Biochemist: The nanobody covers a helix and a neighbouring strand on a DUF4288 domain-containing protein from Verrucomicrobiota. Numbering is sequential along each chain.

Target: MQGWYSVRSVFRSDRTEDGQPRRSFEERVVLFRAASFEDALAKGEVEAKCYSAHAADSPHYHMLDHLVAYYIHSDEVLCDGDEVWSCFRDMDTSDELFLKKIFEDENESLTNVWRQKPEA

Starting nanobody: QVQLVESGGGLAKPGGSLRLSCVATGTTGRMFVGGWYRQAPGKDRELVAEITYDGDTIYADSVKGRFTISRDDAKNAVYLQMSDLKSEDTAVYYCNIALIREGDDYYRRRRYWGQGTRVTVSS

The two are predicted to dock like this:
């Protein structure tokens, strides 16, 4: 029985900016039709390895040893409003500090450098 | 804290046998994939054998017919039975286990490495 799953994978990009080492981390969520969580995890690992092997500056791009498969509660067709990903973080912190630590500019970029296309 | 506890290495004569064991402790997860890699001096780490969640196995060509991988899910353990050992099997053997934490809506998978156990085959 096939269902929809999201799989989150995590990557590290090592680069040099102005002579200084820089590290960036990418979280990706990719949809899969799968027969089970295990099938989704297996498909997700294959996709993530392929992604990291074909990324720009491939020697500096590394898949981390962490995947999460999420079951999507939908029928065979995804519709507007279907929840495709959810994540809980257990942190004993204030609202303001949580948002700053996880989601604000110093800790989360609003630019995906891998989506830049070459000219022509 | 997850730890992989490896055992069973040591010295063997050509044609002999050894059984490697690896047990994942410090976890409530279950084994998704278990495997053994090896690294001989001056060489890259290479896959020796792997067993998947559905029981499928993969072996390096150099060990087919001589080595058998198995798993015990109740113990979160993976085993490598090595028979007809050859000098070229001399290496440090590393256990690799991917563990799954199961939730109602999420399965989380992480891979872990053992510290290695030495196998030496010499006359």
């Amino acid at each position: 029985m096939q269902g929809w799953y999201s799989v989150r994978s995590v990557f590290r990009s090592d680069r040099t900016e102005d002579g200084q080492p820089r590290r960036s981390f990418e979280e990706r969520v990719v949809l899969f039709r799968a027969a089970s969580f295990e099938d989704a995890l297996a498909k997700g690992e294959v996709e993530a390895k392929c992604y990291s092997a074909h990324a720009a500056d491939s020697p500096h791009y590394h898949m981390l040893d962490h995947l999460v498969a999420y079951y999507i509660h939908s029928d065979e067709v995804l519709c507007d409003g279907d929840e495709v990903w959810s994540c809980f973080r257990d942190m004993d912190t204030s609202d303001e500090l949580f948002l700053k630590k996880i989601f604000e500019d110093e800790n989360e970029s609003l630019t995906n450098v891998w989506r830049q296309k070459p000219e022509a | 804290q997850v730890q992989l506890v490896e055992s069973g290495g040591g010295l063997a004569k050509p044609g002999g046998s050894l059984r490697l064991s690896c047990v994942a402790t410090g976890t409530t997860g279950r084994m998704f994939v278990g495997g053994w890699y090896r690294q001989a001096p001056g060489k890259d780490r290479e896959l020796v054998a792997e067993i998947t969640y559905d029981g499928d196995t993969i072996y390096a060509d150099s060990v087919k017919g001589r080595f058998t991988i198995s798993r015990d899910d109740a113990k979160n353990a993976v085993y490598l039975q090595m028979s007809d050992l050859k000098s070229e099997d001399t290496a440090v053997y590393y256990c690799n286990i991917a563990l799954i934490r199961e939730g109602d809506d999420y399965y989380r998978r992480r891979r872990y490495w053992g510290q290695g156990t030495r196998v030496t085959v010499s006359s």

Structural biologist: Every structure here is computed, and each effect reflects a model's score for the interface rather than a measurement.

Biochemist: What does Arg108→Asp do in the binder's CDR3?

Structural biologist: Arg108 rests against the target's His66 and Val68. The mutation is predicted to be beneficial and enters the parent sequence. Asp only grazes that strand, but binder Arg111 gains a backbone hydrogen bond to target Asp65. Less crowding of positive charge may help this arginine-rich stretch settle.

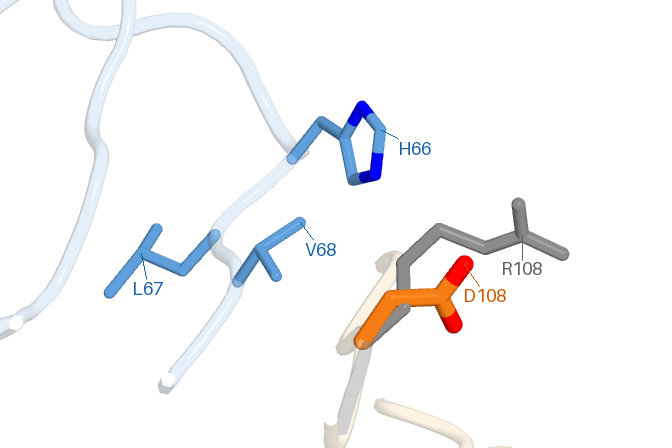
Arg108→Asp beside target His66, Leu67 and Val68, with the old side chain gray, the new orange and the target blue. The close-ups each come from a single predicted structure, whose polar contacts are dashed; the text goes by what most predictions agree on, which may be fewer bonds.

Biochemist: And Tyr107→Leu?

Structural biologist: Tyr107 lies against target Phe37 and pairs its backbone with Ala69. Leu is expected to reduce affinity sharply, and the model cannot place the binder reliably. A smaller, branched side chain probably cannot replace the ring's broad packing.

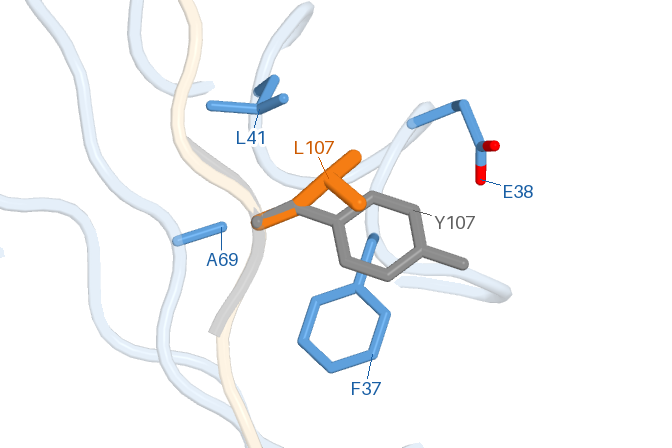
Tyr107→Leu near target Phe37, Leu41 and Ala69.

Biochemist: What about Tyr107→Glu?

Structural biologist: This replaces the same ring on target Phe37 and is far inferior by the score. No dependable complex emerges; a carboxylate likely suits neither the hydrophobic patch nor nearby target Glu38.

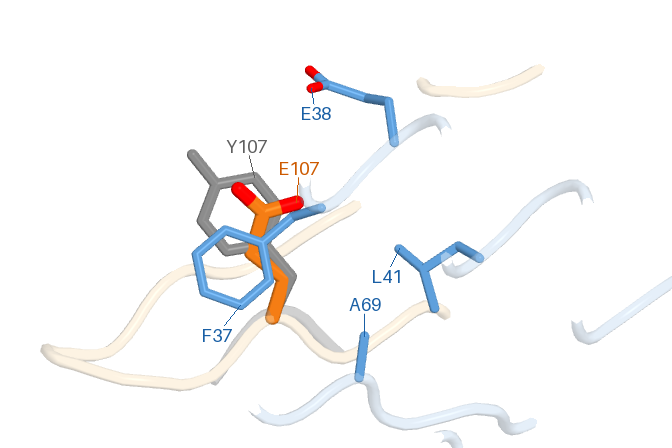
Tyr107→Glu near target Phe37, Glu38 and Leu41.

Biochemist: How does Tyr53→Asn fare in CDR2?

Structural biologist: Tyr53 leans on target Glu38. The change is predicted to be neutral, so the parent sequence stays. Asn makes no lasting contact and binder Phe32 leaves the helix, but Tyr107 reaches Glu38 and Arg111 forms a salt bridge with target Asp65, perhaps compensating.

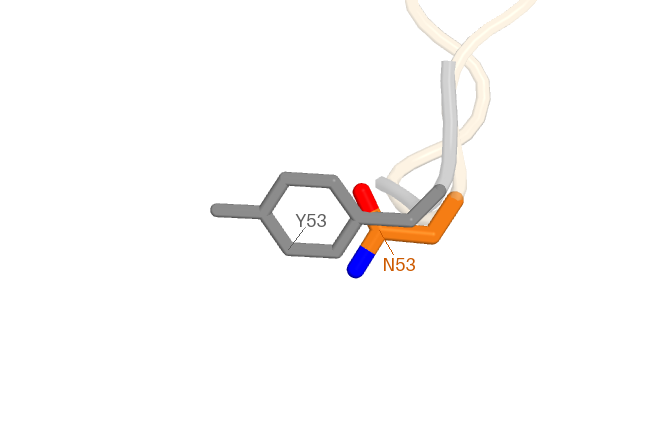
Tyr53→Asn, with the old binder overlaid on the new pose.

Biochemist: And Tyr107→Leu/Arg109→His/Arg110→Tyr/Arg111→Lys?

Structural biologist: Besides Tyr107 on Phe37, Arg109 touches target Leu41 and Leu67, Arg110 touches His66, and both Arg109 and Arg111 form salt bridges with Glu45. The set is predicted to be strongly deleterious. Its placement is uncertain, and Leu107, which does that alone, could be explanation enough.

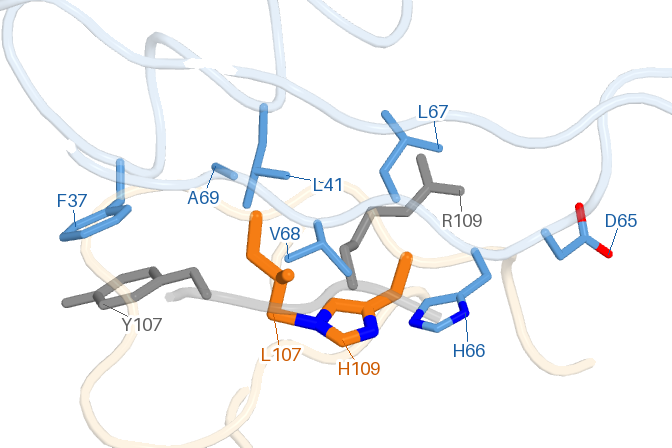
Tyr107→Leu and Arg109→His on the earlier pose, near target Phe37, Leu41 and Leu67.

Biochemist: What comes of Gly29→Asp in CDR1?

Structural biologist: Gly29 has no regular contact with the target. Asp is expected to enhance affinity and joins the parent sequence. It makes no steady contact either, and binder Tyr106 loses a hydrogen bond to target Ser86, so the contacts leave the gain unexplained.

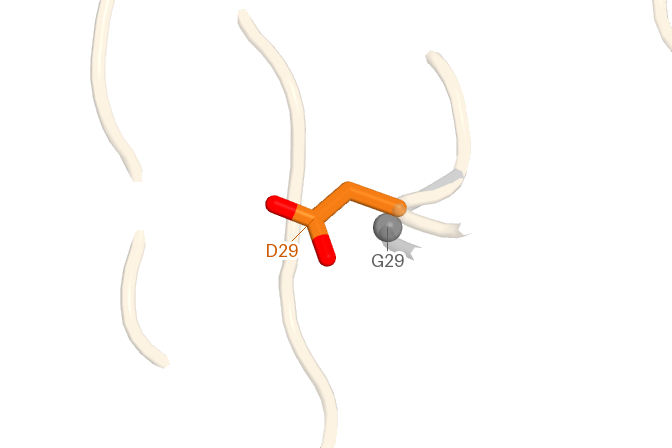
Gly29→Asp, with no target residue close enough to draw.

Biochemist: How about Arg101→Asp/Gly103→Pro/Asp108→Arg/Arg109→Ile?

Structural biologist: The first two lack stable contacts, Asp108 now hydrogen-bonds to target His66, and Arg109 spans Leu41, Glu45 and Leu67. By the score, this variant is far inferior, with no trustworthy pose. It undoes a favorable mutation and proline may distort the loop, but the effects cannot be separated.

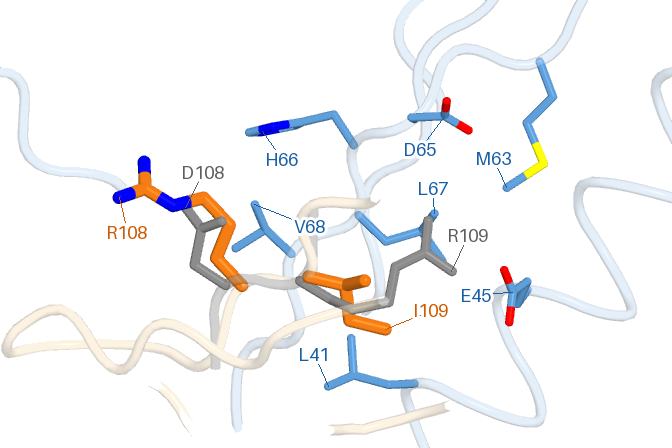
Asp108→Arg and Arg109→Ile near target Leu41, Glu45 and His66.

Biochemist: And Ile100→Leu/Asp104→Glu/Tyr106→Phe/Tyr107→Glu?

Structural biologist: Ile100 meets target Leu41, Asp104 brushes Phe37, Tyr106 covers Val68, Tyr70 and Ser86, and Tyr107 sits on Phe37 and Leu41. The combination is expected to reduce affinity greatly. The binder finds no reliable position, as with Glu107 alone, so we learn little about the others.

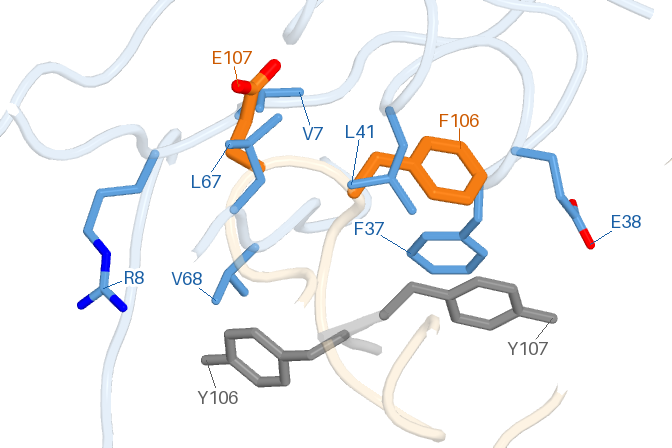
Tyr106→Phe and Tyr107→Glu on the earlier pose, near target Phe37, Leu41 and Val68.

Biochemist: What does Ile58→Thr do?

Structural biologist: Ile58, in CDR2, makes no consistent target contact. The score is essentially unchanged, and Thr is not kept. It too stays off the target, which probably explains the tolerance.

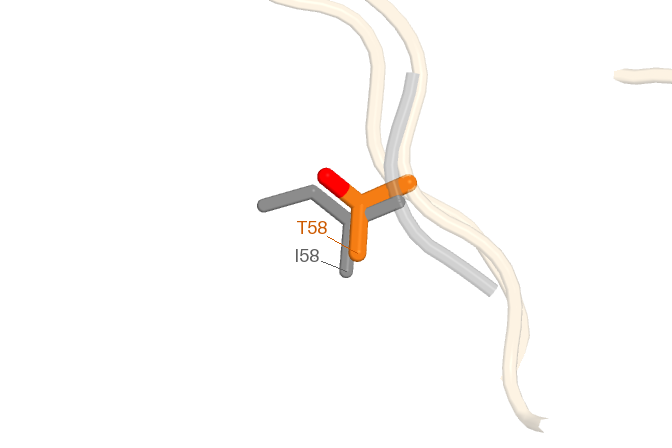
Ile58→Thr, with no target residue close enough to draw.

Biochemist: And Ile100→Phe?

Structural biologist: Ile100 nestles against target Leu41. Phe is predicted to be highly deleterious, leaving no credible binding arrangement. The rigid ring may be too bulky for this space.

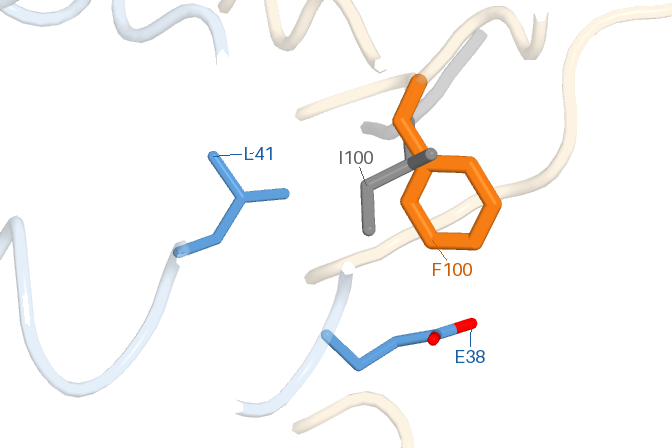
Ile100→Phe near target Glu38 and Leu41.

Biochemist: What happens with Arg110→Tyr?

Structural biologist: Arg110 lies along target His66. Tyr is inferior by the score. It only skims Asp65 and His66, while binder Asp108 loses its hydrogen bond to His66, Tyr107 its packing on Leu41, and Arg109 its packing on Leu67. The ring seems to unsettle its neighbours.

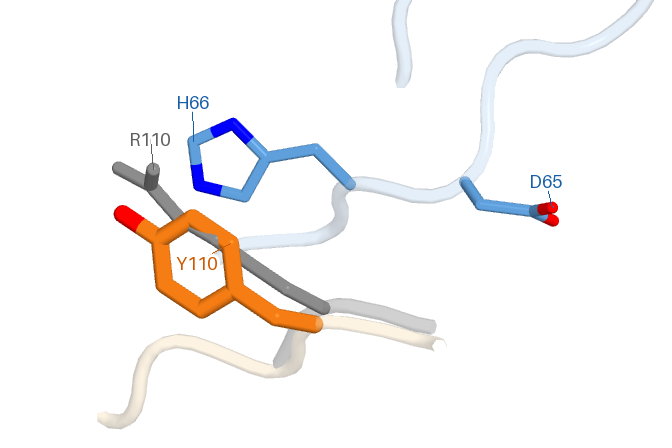
Arg110→Tyr beside target Asp65 and His66.

Biochemist: How does Tyr53→Glu compare?

Structural biologist: The ring being replaced rests on target Glu38. This mutation is expected to reduce affinity substantially. Glu makes no steady contact, binder Phe32 loses Leu41 and Ala42, and Ile100 loses Leu41. Since uncharged Asn is tolerated, repulsion from the acidic helix is a plausible cause.

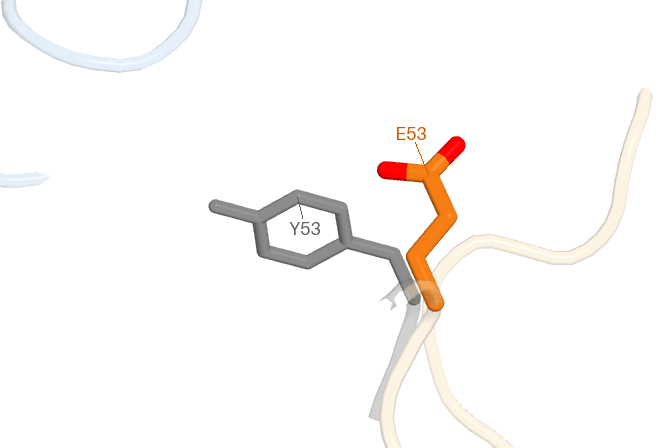
Tyr53→Glu, with the old binder overlaid on the new pose.

Biochemist: And Arg30→Asn/Tyr53→Asp/Asp104→Gly/Tyr107→Gln?

Structural biologist: Arg30 forms a salt bridge with target Glu38, Tyr53 touches that same residue, Asp104 grazes Phe37, and Tyr107 covers Phe37 and Leu41. The result is far inferior by the score, without a convincing pose. The lost salt bridge, the acid at 53 and the missing ring at 107 could each contribute.

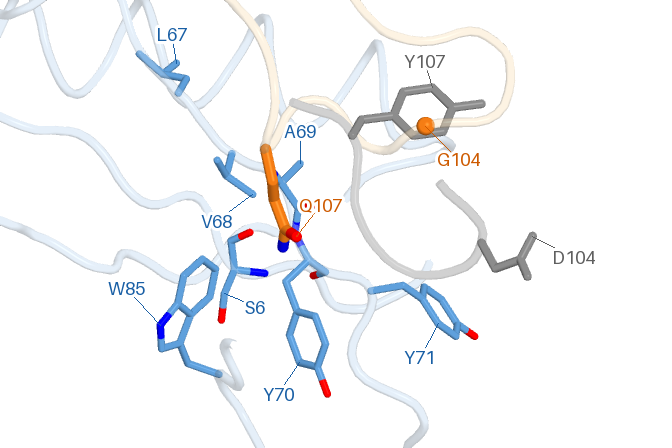
Asp104→Gly and Tyr107→Gln on the earlier pose, near target Ala69, Tyr70 and Tyr71.

Biochemist: What about Arg111→Tyr?

Structural biologist: Arg111 pairs its charge with target Glu45, sits near Lys49, and packs and bonds through its backbone with Asp65. Tyr is predicted to be severely deleterious. The Asp65 contacts survive, but the salt bridge goes and binder Phe32 slips off Ala42, suggesting that the positive charge matters despite nearby Lys49.

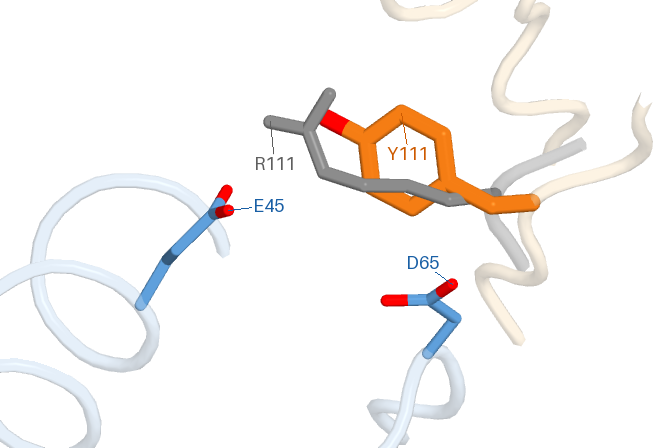
Arg111→Tyr near target Glu45 and Asp65.

Biochemist: And Tyr106→His?

Structural biologist: Tyr106 packs against target Val68, Tyr70 and Ser86 and hydrogen-bonds to the Ser86 backbone. His is predicted to be neutral and is not adopted. It keeps everything except the Ser86 packing, so a smaller polar ring apparently suffices.

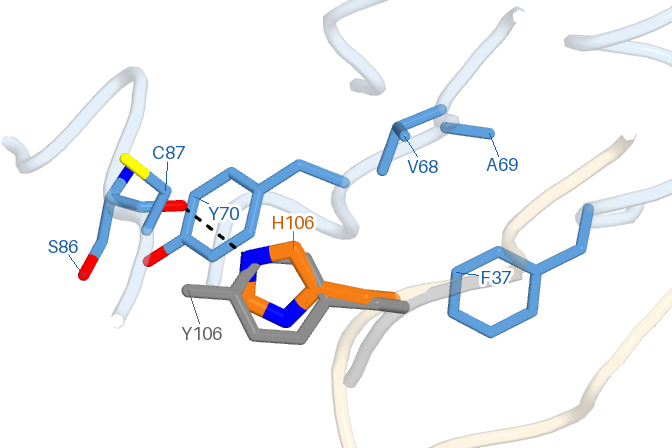
Tyr106→His near target Val68, Tyr70 and Ser86.

Biochemist: What does a round of Tyr53→Phe/Tyr107→Trp/Arg109→Thr/Arg111→Lys give?

Structural biologist: Tyr53 touches target Glu38, Tyr107 covers Phe37 and Leu41, and both arginines engage Glu45. Together the mutations are expected to reduce affinity. Phe stays on Glu38, Trp on Phe37 and Lys on Glu45, but Trp misses Leu41 and Thr makes no salt bridge. Binder Asp105 and Asp108 lose hydrogen bonds to Tyr71 and His66. The loop may fit less snugly, though no single mutation can be blamed.

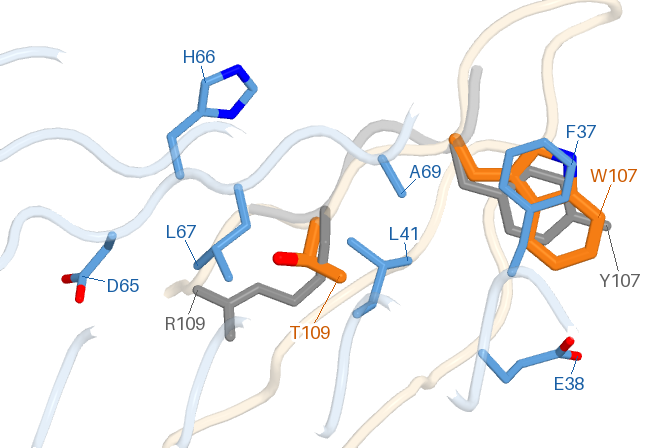
Tyr107→Trp and Arg109→Thr near target Phe37, Leu41 and Leu67.

Biochemist: And Met31→Leu/Ala98→Gly/Arg101→Tyr/Arg109→Leu?

Structural biologist: Only Arg109 steadily contacts the target, at Leu41, Glu45 and Leu67. This variant is superior by the score and becomes the parent sequence. Leu109 gives up the salt bridge but packs against all three and keeps the backbone bond to Leu67. The other new residues stay off the target, while binder Ile100 loses Leu41 and Tyr106 loses Ser86. Leucine plausibly suits a site between leucines, but the credit belongs to the set.

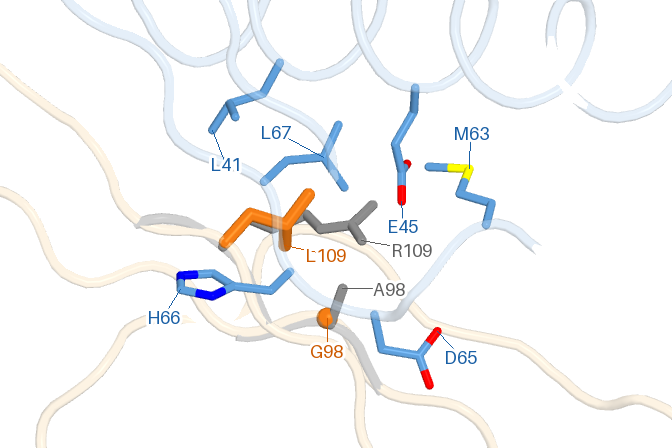
Ala98→Gly and Arg109→Leu, with target Leu41, Glu45 and Leu67.

Biochemist: How does Tyr53→Gly fare?

Structural biologist: Tyr53 still rests on target Glu38. Gly is predicted to be deleterious. That contact disappears, and binder Phe32 loses Ala42. Asn also gives up the contact without a penalty, so glycine's flexibility may be the problem.

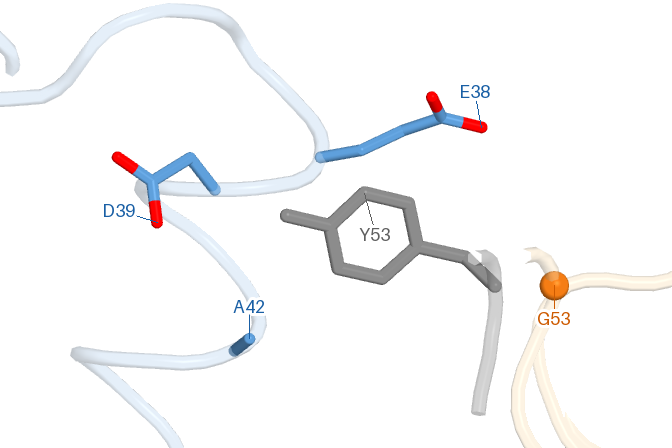
Tyr53→Gly near target Glu38, Asp39 and Ala42.

Biochemist: Which design is best overall?

Structural biologist: The one carrying Gly29→Asp/Met31→Leu/Ala98→Gly/Arg101→Tyr/Arg108→Asp/Arg109→Leu. It is far superior to the start by the score, and its interface is confidently predicted.

Final nanobody: QVQLVESGGGLAKPGGSLRLSCVATGTTDRLFVGGWYRQAPGKDRELVAEITYDGDTIYADSVKGRFTISRDDAKNAVYLQMSDLKSEDTAVYYCNIGLIYEGDDYYDLRRYWGQGTRVTVSS

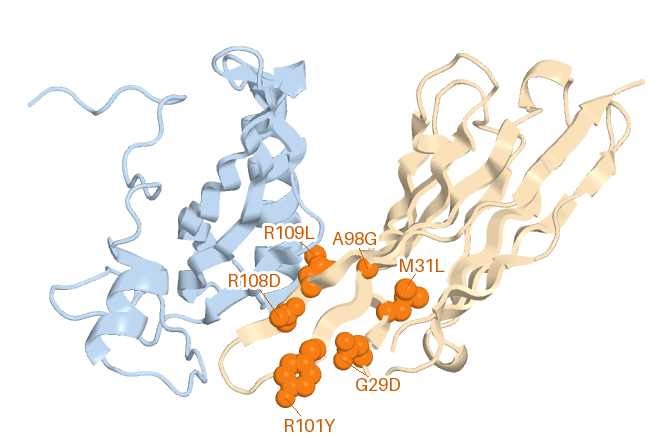
The final complex, with the target pale blue, the binder pale orange and the changed side chains as orange spheres.

Biochemist: So what does this target want from a binder?

Structural biologist: The predictions favor a CDR3 that pairs its backbone with target Asp65, Leu67, Ala69 and Tyr71 while its side chains reach the helix. On the binder, they favor an aromatic at 107, preferably Tyr, against Phe37 and Leu41, and a positive charge at 111 for Glu45. Asp108 and Arg110 suit His66, and Tyr or His at 106 covers Val68 and Tyr70. Leu109 fits between Leu41 and Leu67, though it arrives with other mutations. Arg30, Phe32 and Tyr53 meet the helix around Glu38, and Asp29 helps for unclear reasons. The predictions argue against Leu or Glu at 107, Glu or Gly at 53, Phe at 100, and Tyr at 110 or 111.